# Mutating a nanobody against a Kitasatospora DUF7674 family protein

Target, a DUF7674 family protein from Kitasatospora (possibly one domain of it): MATPDWCRQILAISDLLSVDETLPGTLLASSLGDSFASHAHELTTLQCEQVLAVIENMLATGSEQDRAAAATGFLEALLDAWDRGFELRTVWSSFGPISRSYCLEWNEFSGIASPEWMHVKA

Starting nanobody: EVQLVESGGGLVQAGGSLRLSCAASGSSFRSGVARWYRQAPGKQRELVASISDGDSTEYVDSVKGRFTISRDNAENTLYLQMNSLKPEDTAVYYCWDFRALDDLIPYWGQGTQVTVSS

Predicted structure:
């Protein structure tokens, strides 16, 4: 299966990031999200912003499949990692508005109270 | 606008089977991502089964081999076939859908109760 171009853009931001290329689109994106969460503390603020800008662009302008992979794959992987100790707060300022909205909706559905820092003013 | 309505829940003895259905109103299911979640009393919602691009399926380990997620785009319906039911499967089951064509908003229903007696 071919790795989507937007995933290759993210991989190019740092050689610390990786993806499981054997997985189909949404699951491939989830593996990339897991890699980002595992290495975010080793990335610069600019690199984190670059990664999350690609995600935001896919949510805004991507195909149906790319939008679903970015949201349900990549972003949800970060939310799952957050439950296991990933410091989501440190990268939250790098999230775009569509990305933030998805995460807030996911918390509401899951019965998770969103902390005050997730309600940062635009 | 879009509403998801779950049905097919009920009381069943351990070892029994149920088939849950989820009908979408106002729009059709897509070939995107659709899921079943469940929430047992006092616990957080958990993913049970997911169907995504290319009809790839995933299941939580506790239901693998017993539950099957499927969808019928012609009937605009998502299904969960539940076999070999156990008391620990007792929960409210929620249909979940992410529509990536028009809106980037997930939708979910009110849920259907499944109770498995020993």
């Amino acid at each position: 299966m071919a790795t989507p171009d937007w995933c290759r853009q993210i991989l190019a931001i740092s050689d610390l990031l990786s993806v499981d290329e054997t997985l189909p689109g949404t699951l491939l994106a989830s593996s990339l999200g897991d890699s980002f969460a595992s290495h975010a503390h080793e990335l610069t603020t600019l690199q984190c912003e670059q990664v999350l800008a690609v995600i935001e662009n896919m949510l805004a302008t991507g195909s149906e499949q790319d939008r679903a992979a970015a949201a349900t794959g990549f972003l949800e992987a970060l939310l799952d990692a957050w439950d296991r100790g990933f410091e989501l707060r440190t990268v939250w300022s790098s999230f775009g508005p569509i990305s933030r909205s998805y995460c807030l909706e996911w918390n509401e559905f899951s019965g998770i109270a969103s902390p005050e820092w997730m309600h940062v003013k635009a | 606008e879009v509403q998801l309505v779950e049905s097919g829940g009920g009381l069943v003895q351990a070892g029994g089977s149920l088939r849950l259905s989820c009908a979408a109103s106002g729009s059709s299911f897509r070939s995107g991502v659709a899921r079943w979640y469940r929430q047992a009393p006092g616990k957080q919602r958990e993913l049970v089964a997911s169907i995504s691009d290319g009809d790839s399926t995933e299941y939580v380990d506790s239901v693998k081999g017993r539950f099957t997620i499927s969808r019928d785009n012609a009937e605009n319906t998502l299904y969960l076939q539940m076999n070999s039911l156990k008391p620990e499967d007792t929960a409210v089951y929620y249909c979940w859908d992410f529509r990536a064509l028009d809106d980037l908003i997930p939708y979910w229903g009110q849920g259907t109760q499944v109770t498995v007696s020993s």

The site was a largely helical surface of the target. Nanobody CDR3 lay across target L59, E64, R67, A68, A71, T72, Y102 and E105. Binder R35 formed a salt bridge with target E76, and framework Y37, R45 and W108 gathered around target F109. Numbering is sequential along each chain, rather than by an antibody scheme.

All structures and binding effects were computed, not measured. Each design was made from and compared with the best design so far, and only improvements were carried forward.

## Design 1

Swapped into the starting nanobody, D53->S + F98->L + L101->S + D103->T was predicted to impair binding severely. Binder D53 had hydrogen-bonded to target G25 and T26, F98 had covered target A68, A71, T72 and Y102, and L101 had met target E64. No reliable pose emerged, perhaps because three contacting side chains shrank together.

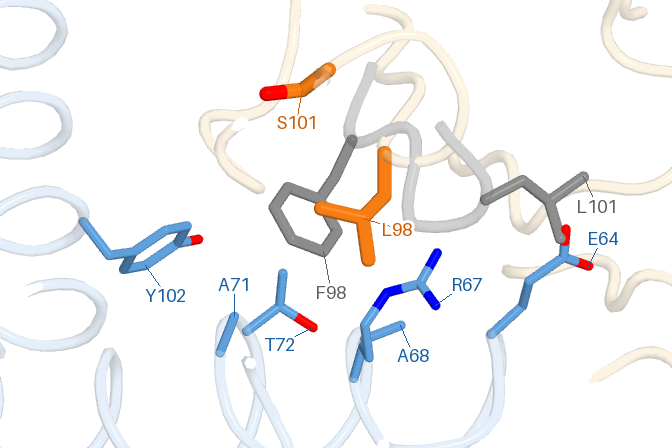
F98->L and L101->S near target E64, A68 and Y102, with old side chains gray, new ones orange and target residues blue. Here and below, any dashes link polar atoms that lie close in one sampled model; the description keeps to bonds found in a majority of the models.

## Design 2

With R30->Y + V33->R + L101->F, predicted affinity worsened greatly. The binder could not be placed with confidence. Its V33 had rested against target T72, where a long, charged arginine may not fit, although the other mutations could also be responsible.

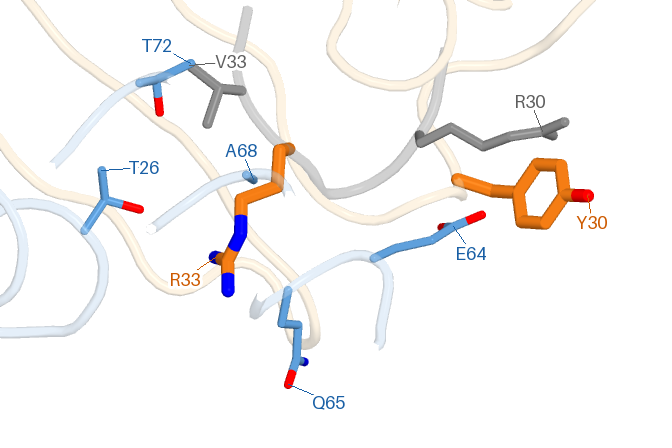
V33->R and R30->Y near target E64, A68 and T72.

## Design 3

The binder was changed by R30->P + V33->R + D53->S + A100->T, and a large predicted impairment followed. Its position was again uncertain. Besides repeating the arginine near target T72, this set altered the hydrogen-bonding D53 and put a branched side chain at binder position 100, close against target E64 and R67.

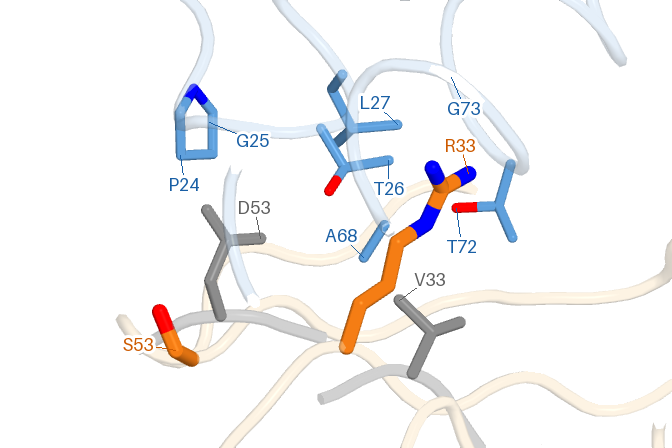
V33->R and D53->S near target G25, T26 and T72.

## Design 4

Once F98->L + L104->I was introduced, the nanobody became a much weaker binder in the model. No dependable pose remained. Both mutations kept hydrophobic character, suggesting that shape mattered where binder F98 met target Y102 and its neighbors, or where binder L104 met target L59.

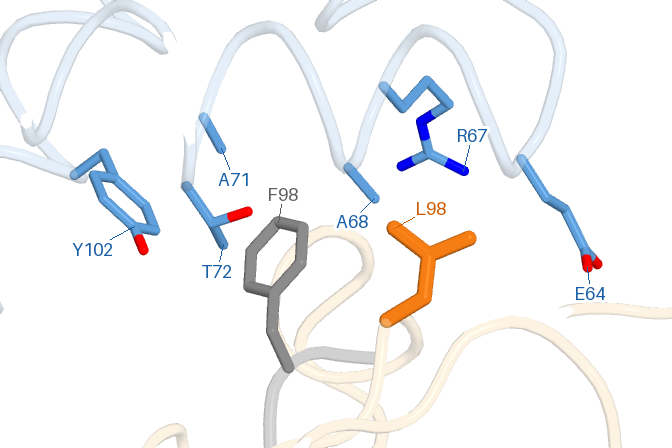
F98->L near target A68, A71, T72 and Y102.

## Design 5

Engineered into the starting nanobody, R35->I + F98->A + P106->D sharply loosened predicted binding. The complex was not reliably modelled. The mutations removed the partner of target E76, stripped away an aromatic ring and placed an acid near target E105, all plausible costs.

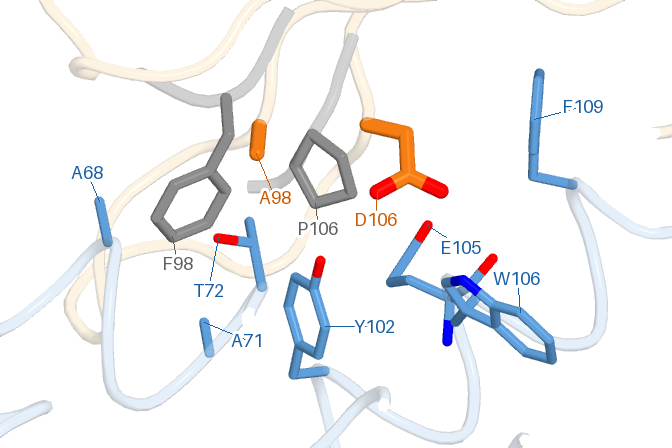
F98->A and P106->D, laid onto the earlier pose, near target T72, Y102 and E105.

## Design 6

The F98->L + L101->S + L104->I variant was predicted to bind worse. Binder L98 retained only target A68, while I104 reached target L59, R67 and Y102. Binder S101 made a backbone hydrogen bond to target R67, but D53 lost its bonds to the target backbone. Only L101->S distinguished this from design 4, so serine appeared to soften that loss.

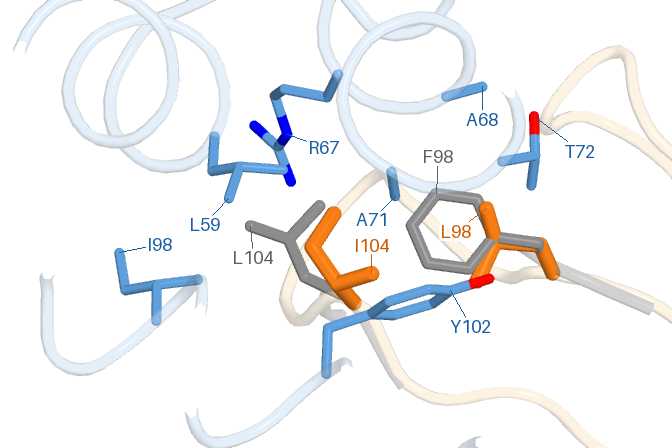
L104->I and F98->L near target L59, R67, A68 and Y102.

## Design 7

Swapped into the starting nanobody, F29->S + G32->L + L101->S boosted predicted binding, giving a new best design. Binder L32 filled space against target E64 and A68 that glycine had left unused, and R30 gained a salt bridge with target E64. Neither serine made steady contact. The added CDR1 contacts may explain the gain.

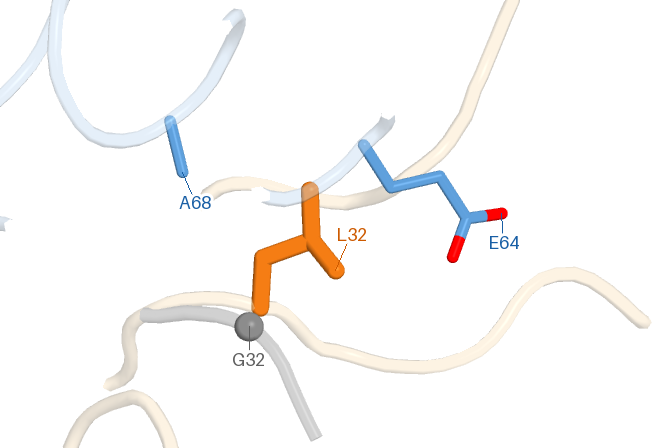
G32->L near target E64 and A68.

## Design 8

With R30->G + R35->G + L104->E + I105->L, expected affinity fell steeply. No convincing pose was found. The glycines removed salt bridges to target E64 and E76, and the glutamate put a charge beside hydrophobic target L59.

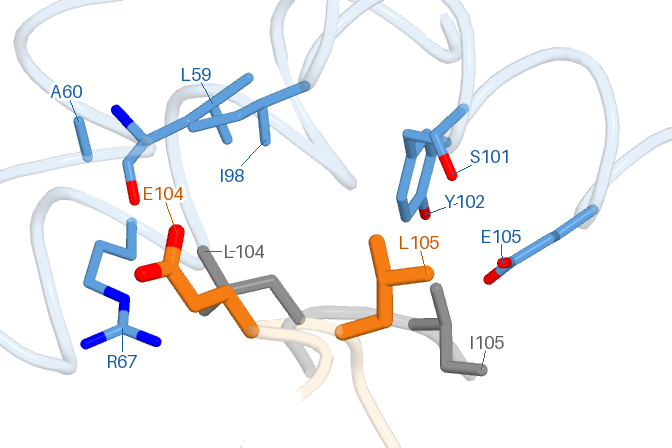
L104->E and I105->L near target L59, R67 and E105.

## Design 9

Changing the binder by R35->A + E58->R + L104->F + I105->L greatly impaired modelled binding. The arrangement of the complex was unresolved. Target E76 again lost its arginine partner, binder position 58 reversed charge near target L27, and phenylalanine may have crowded target L59 and R67.

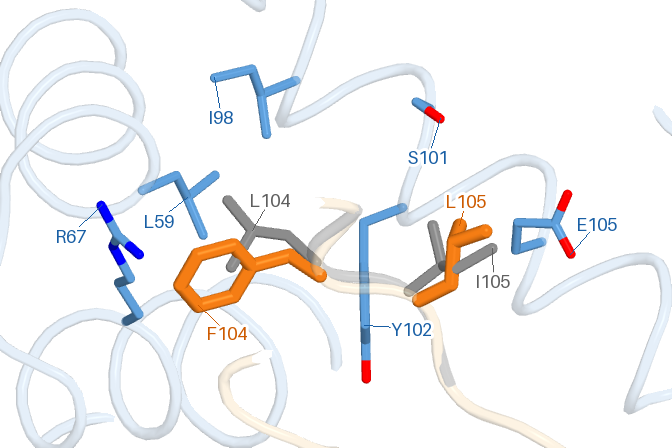
L104->F and I105->L, laid onto the earlier pose, near target L59, R67 and E105.

## Design 10

Once R30->T + F98->L + L104->I was introduced, predicted binding was about the same, and design 7 was retained. Binder T30 gave up the salt bridge to target E64, L98 only grazed the phenylalanine's former partners, and I104 kept target L59 and R67. These contacts do not explain why a pair so costly in design 4 was now tolerated.

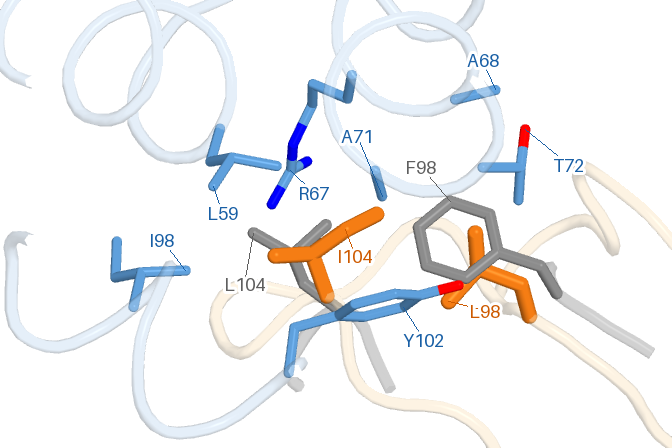
L104->I and F98->L near target L59, R67 and Y102.

## Design 11

Engineered into design 7, D53->E + L104->T tightened predicted binding, and both mutations were kept. Binder D53 had by then only brushed target G25 and T26, whereas the longer glutamate lay against target Q65. Binder T104 held target L59 and traded contact with R67 for I98, a hydrophobic neighbor that could suit its methyl group.

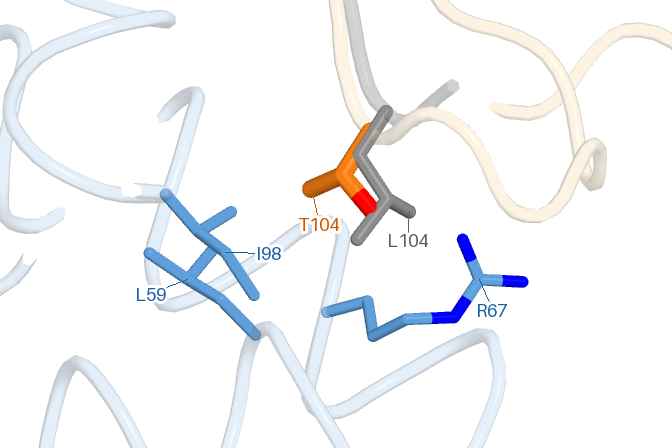
L104->T near target L59, R67 and I98.

## Design 12

The F98->L + I105->K + P106->I variant was predicted to bind better and became the best design so far. Binder K105 turned a simple contact with target E105 into a salt bridge. Binder I106 added contact with target W106 and a backbone hydrogen bond to target E105; unlike proline, it has an amide hydrogen to donate. These gains may have offset the narrower reach of binder L98, confined to target A71 and Y102.

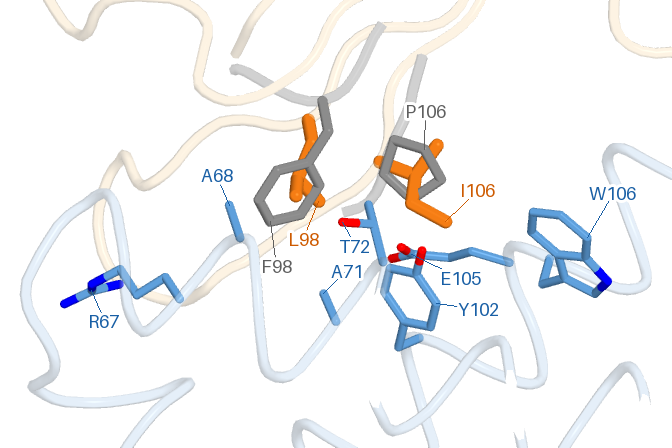
F98->L and P106->I near target A71, Y102, E105 and W106.

## Design 13

Swapped into design 12, R30->W + I106->R was predicted to impair binding heavily. The model gave no trustworthy pose. Tryptophan could not preserve the salt bridge to target E64, and arginine may have suited the aromatic target Y102 and W106 poorly, despite the nearby acid.

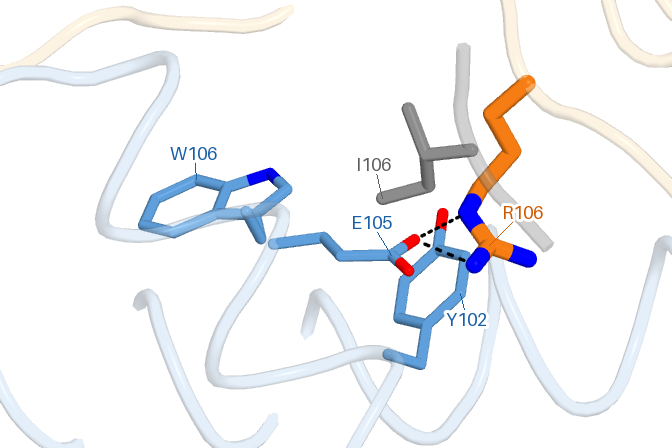
I106->R near target Y102, E105 and W106.

## Design 14

With L32->S + D103->W + I106->V, predicted affinity worsened markedly. Binder S32 lost target R67, and W103 lay against target R67, A68 and A71 instead of I98. Binder V106 only skimmed target Y102 and E105, losing target W106 and the backbone bond. The tryptophan's new contacts apparently could not compensate.

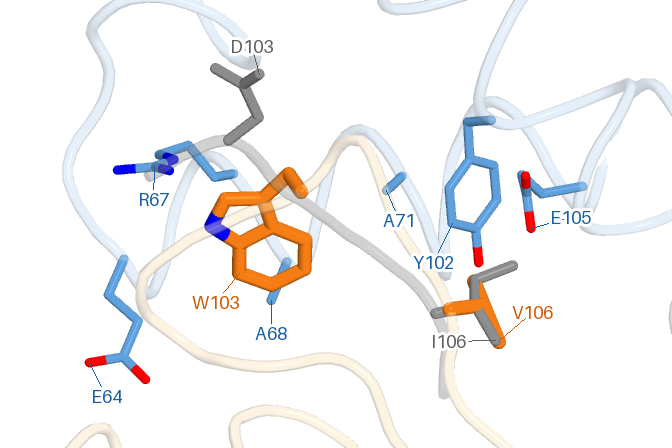
D103->W and I106->V near target R67, A71 and Y102, with the old binder laid onto the new pose.

## Design 15

The binder was changed by R35->Q + E53->P + D102->T + I106->F, with a severe predicted loss of binding. No pose could be assigned with confidence. Glutamine lacked the charge to pair with target E76, proline may have distorted CDR2 near target Q65, and phenylalanine demanded more room beside target W106.

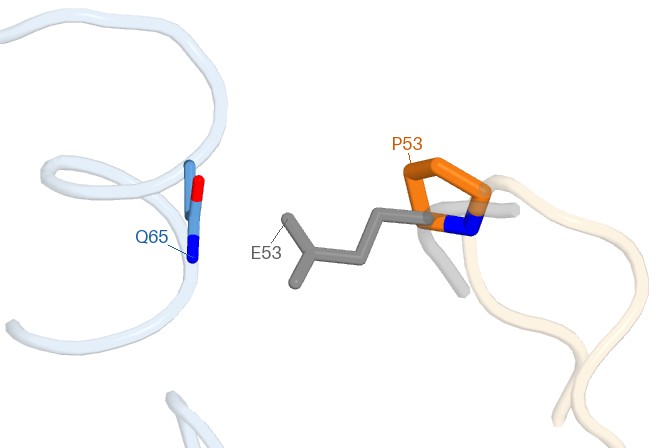
E53->P, laid onto the earlier pose, near target Q65.

## Design 16

Once D102->Y + K105->Y + I106->H was introduced, the nanobody was expected to bind far more weakly. Binder Y102 met target R67, and binder Y105 met target I98 and Y102. However, the salt bridge and backbone bond to target E105 disappeared, and binder H106 missed target W106. The added rings seemed a poor exchange.

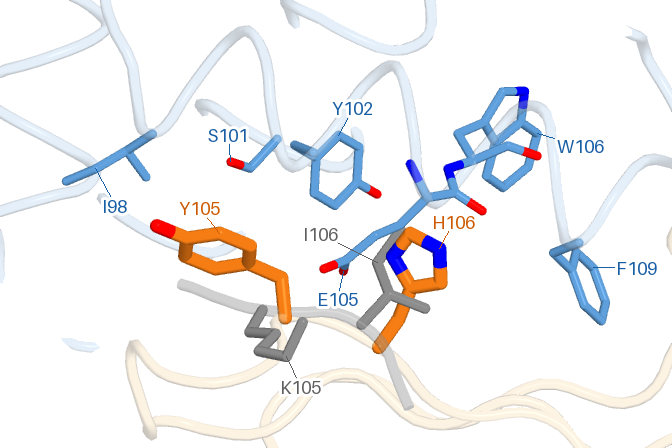
I106->H and K105->Y near target I98, Y102, E105 and W106.

## Design 17

Engineered into design 12, R30->T + E53->S + D103->T + T104->I tightened predicted binding and was kept. Binder I104 gave up threonine's hydrogen bonds to target L59 and R67 but nestled against target L59 and I98, while binder S101 gained a backbone bond to target R67. Binder T30, S53 and T103 made only faint contacts, and the salt bridge to target E64 was lost. A better hydrophobic fit may have helped, as may removing two acids near an acidic surface.

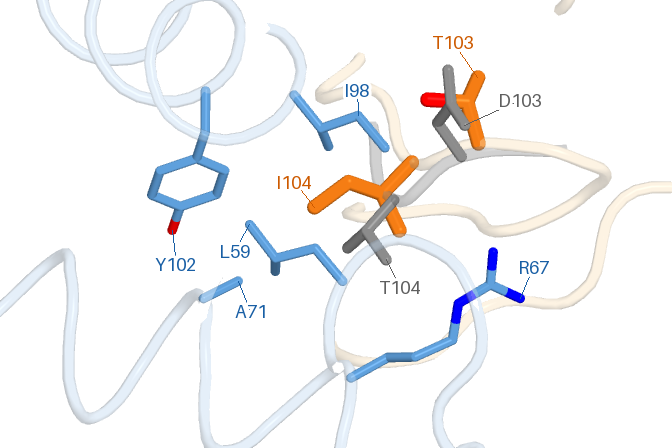
T104->I and D103->T near target L59, R67 and I98.

## What the predictions favor

Design 17 was the best overall, with a confidently modelled interface and far better predicted binding than the start.

Final nanobody: EVQLVESGGGLVQAGGSLRLSCAASGSSSTSLVARWYRQAPGKQRELVASISSGDSTEYVDSVKGRFTISRDNAENTLYLQMNSLKPEDTAVYYCWDLRASDTIKIYWGQGTQVTVSS

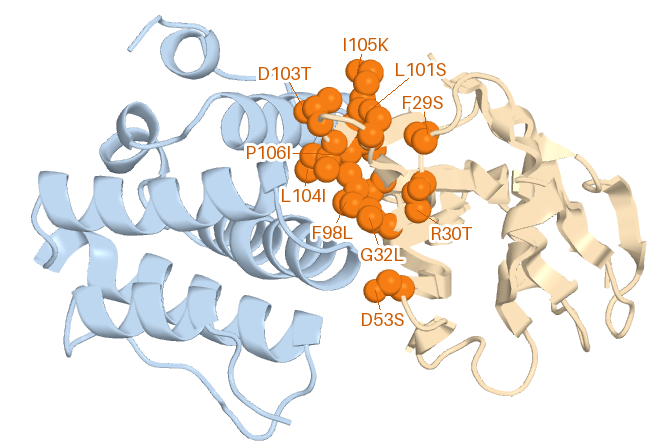
The whole final complex, with the target pale blue, the binder pale orange and side chains that differ from the start as orange spheres.

Because mutations came in groups, most individual preferences were inferred. Context also mattered: all four mutations of design 1 appeared in the final sequence.

The predictions favored positive charges at binder R35 and K105, paired with target E76 and E105. They favored aliphatic side chains at binder L32 (against target E64 and R67), V33 (target T72), L98 (target Y102), I104 (target L59 and I98) and I106 (target Y102 and W106). Backbone hydrogen bonds joined binder S101 to target R67 and binder I106 to target E105. Binder Y37, R45, W96 and W108 surrounded target F109, while small polar residues sufficed at binder positions 30, 53 and 103.

The predictions argued against replacing binder R35 or introducing arginine at binder position 33, glutamate or phenylalanine at 104, or a charged, aromatic or smaller residue in place of I106.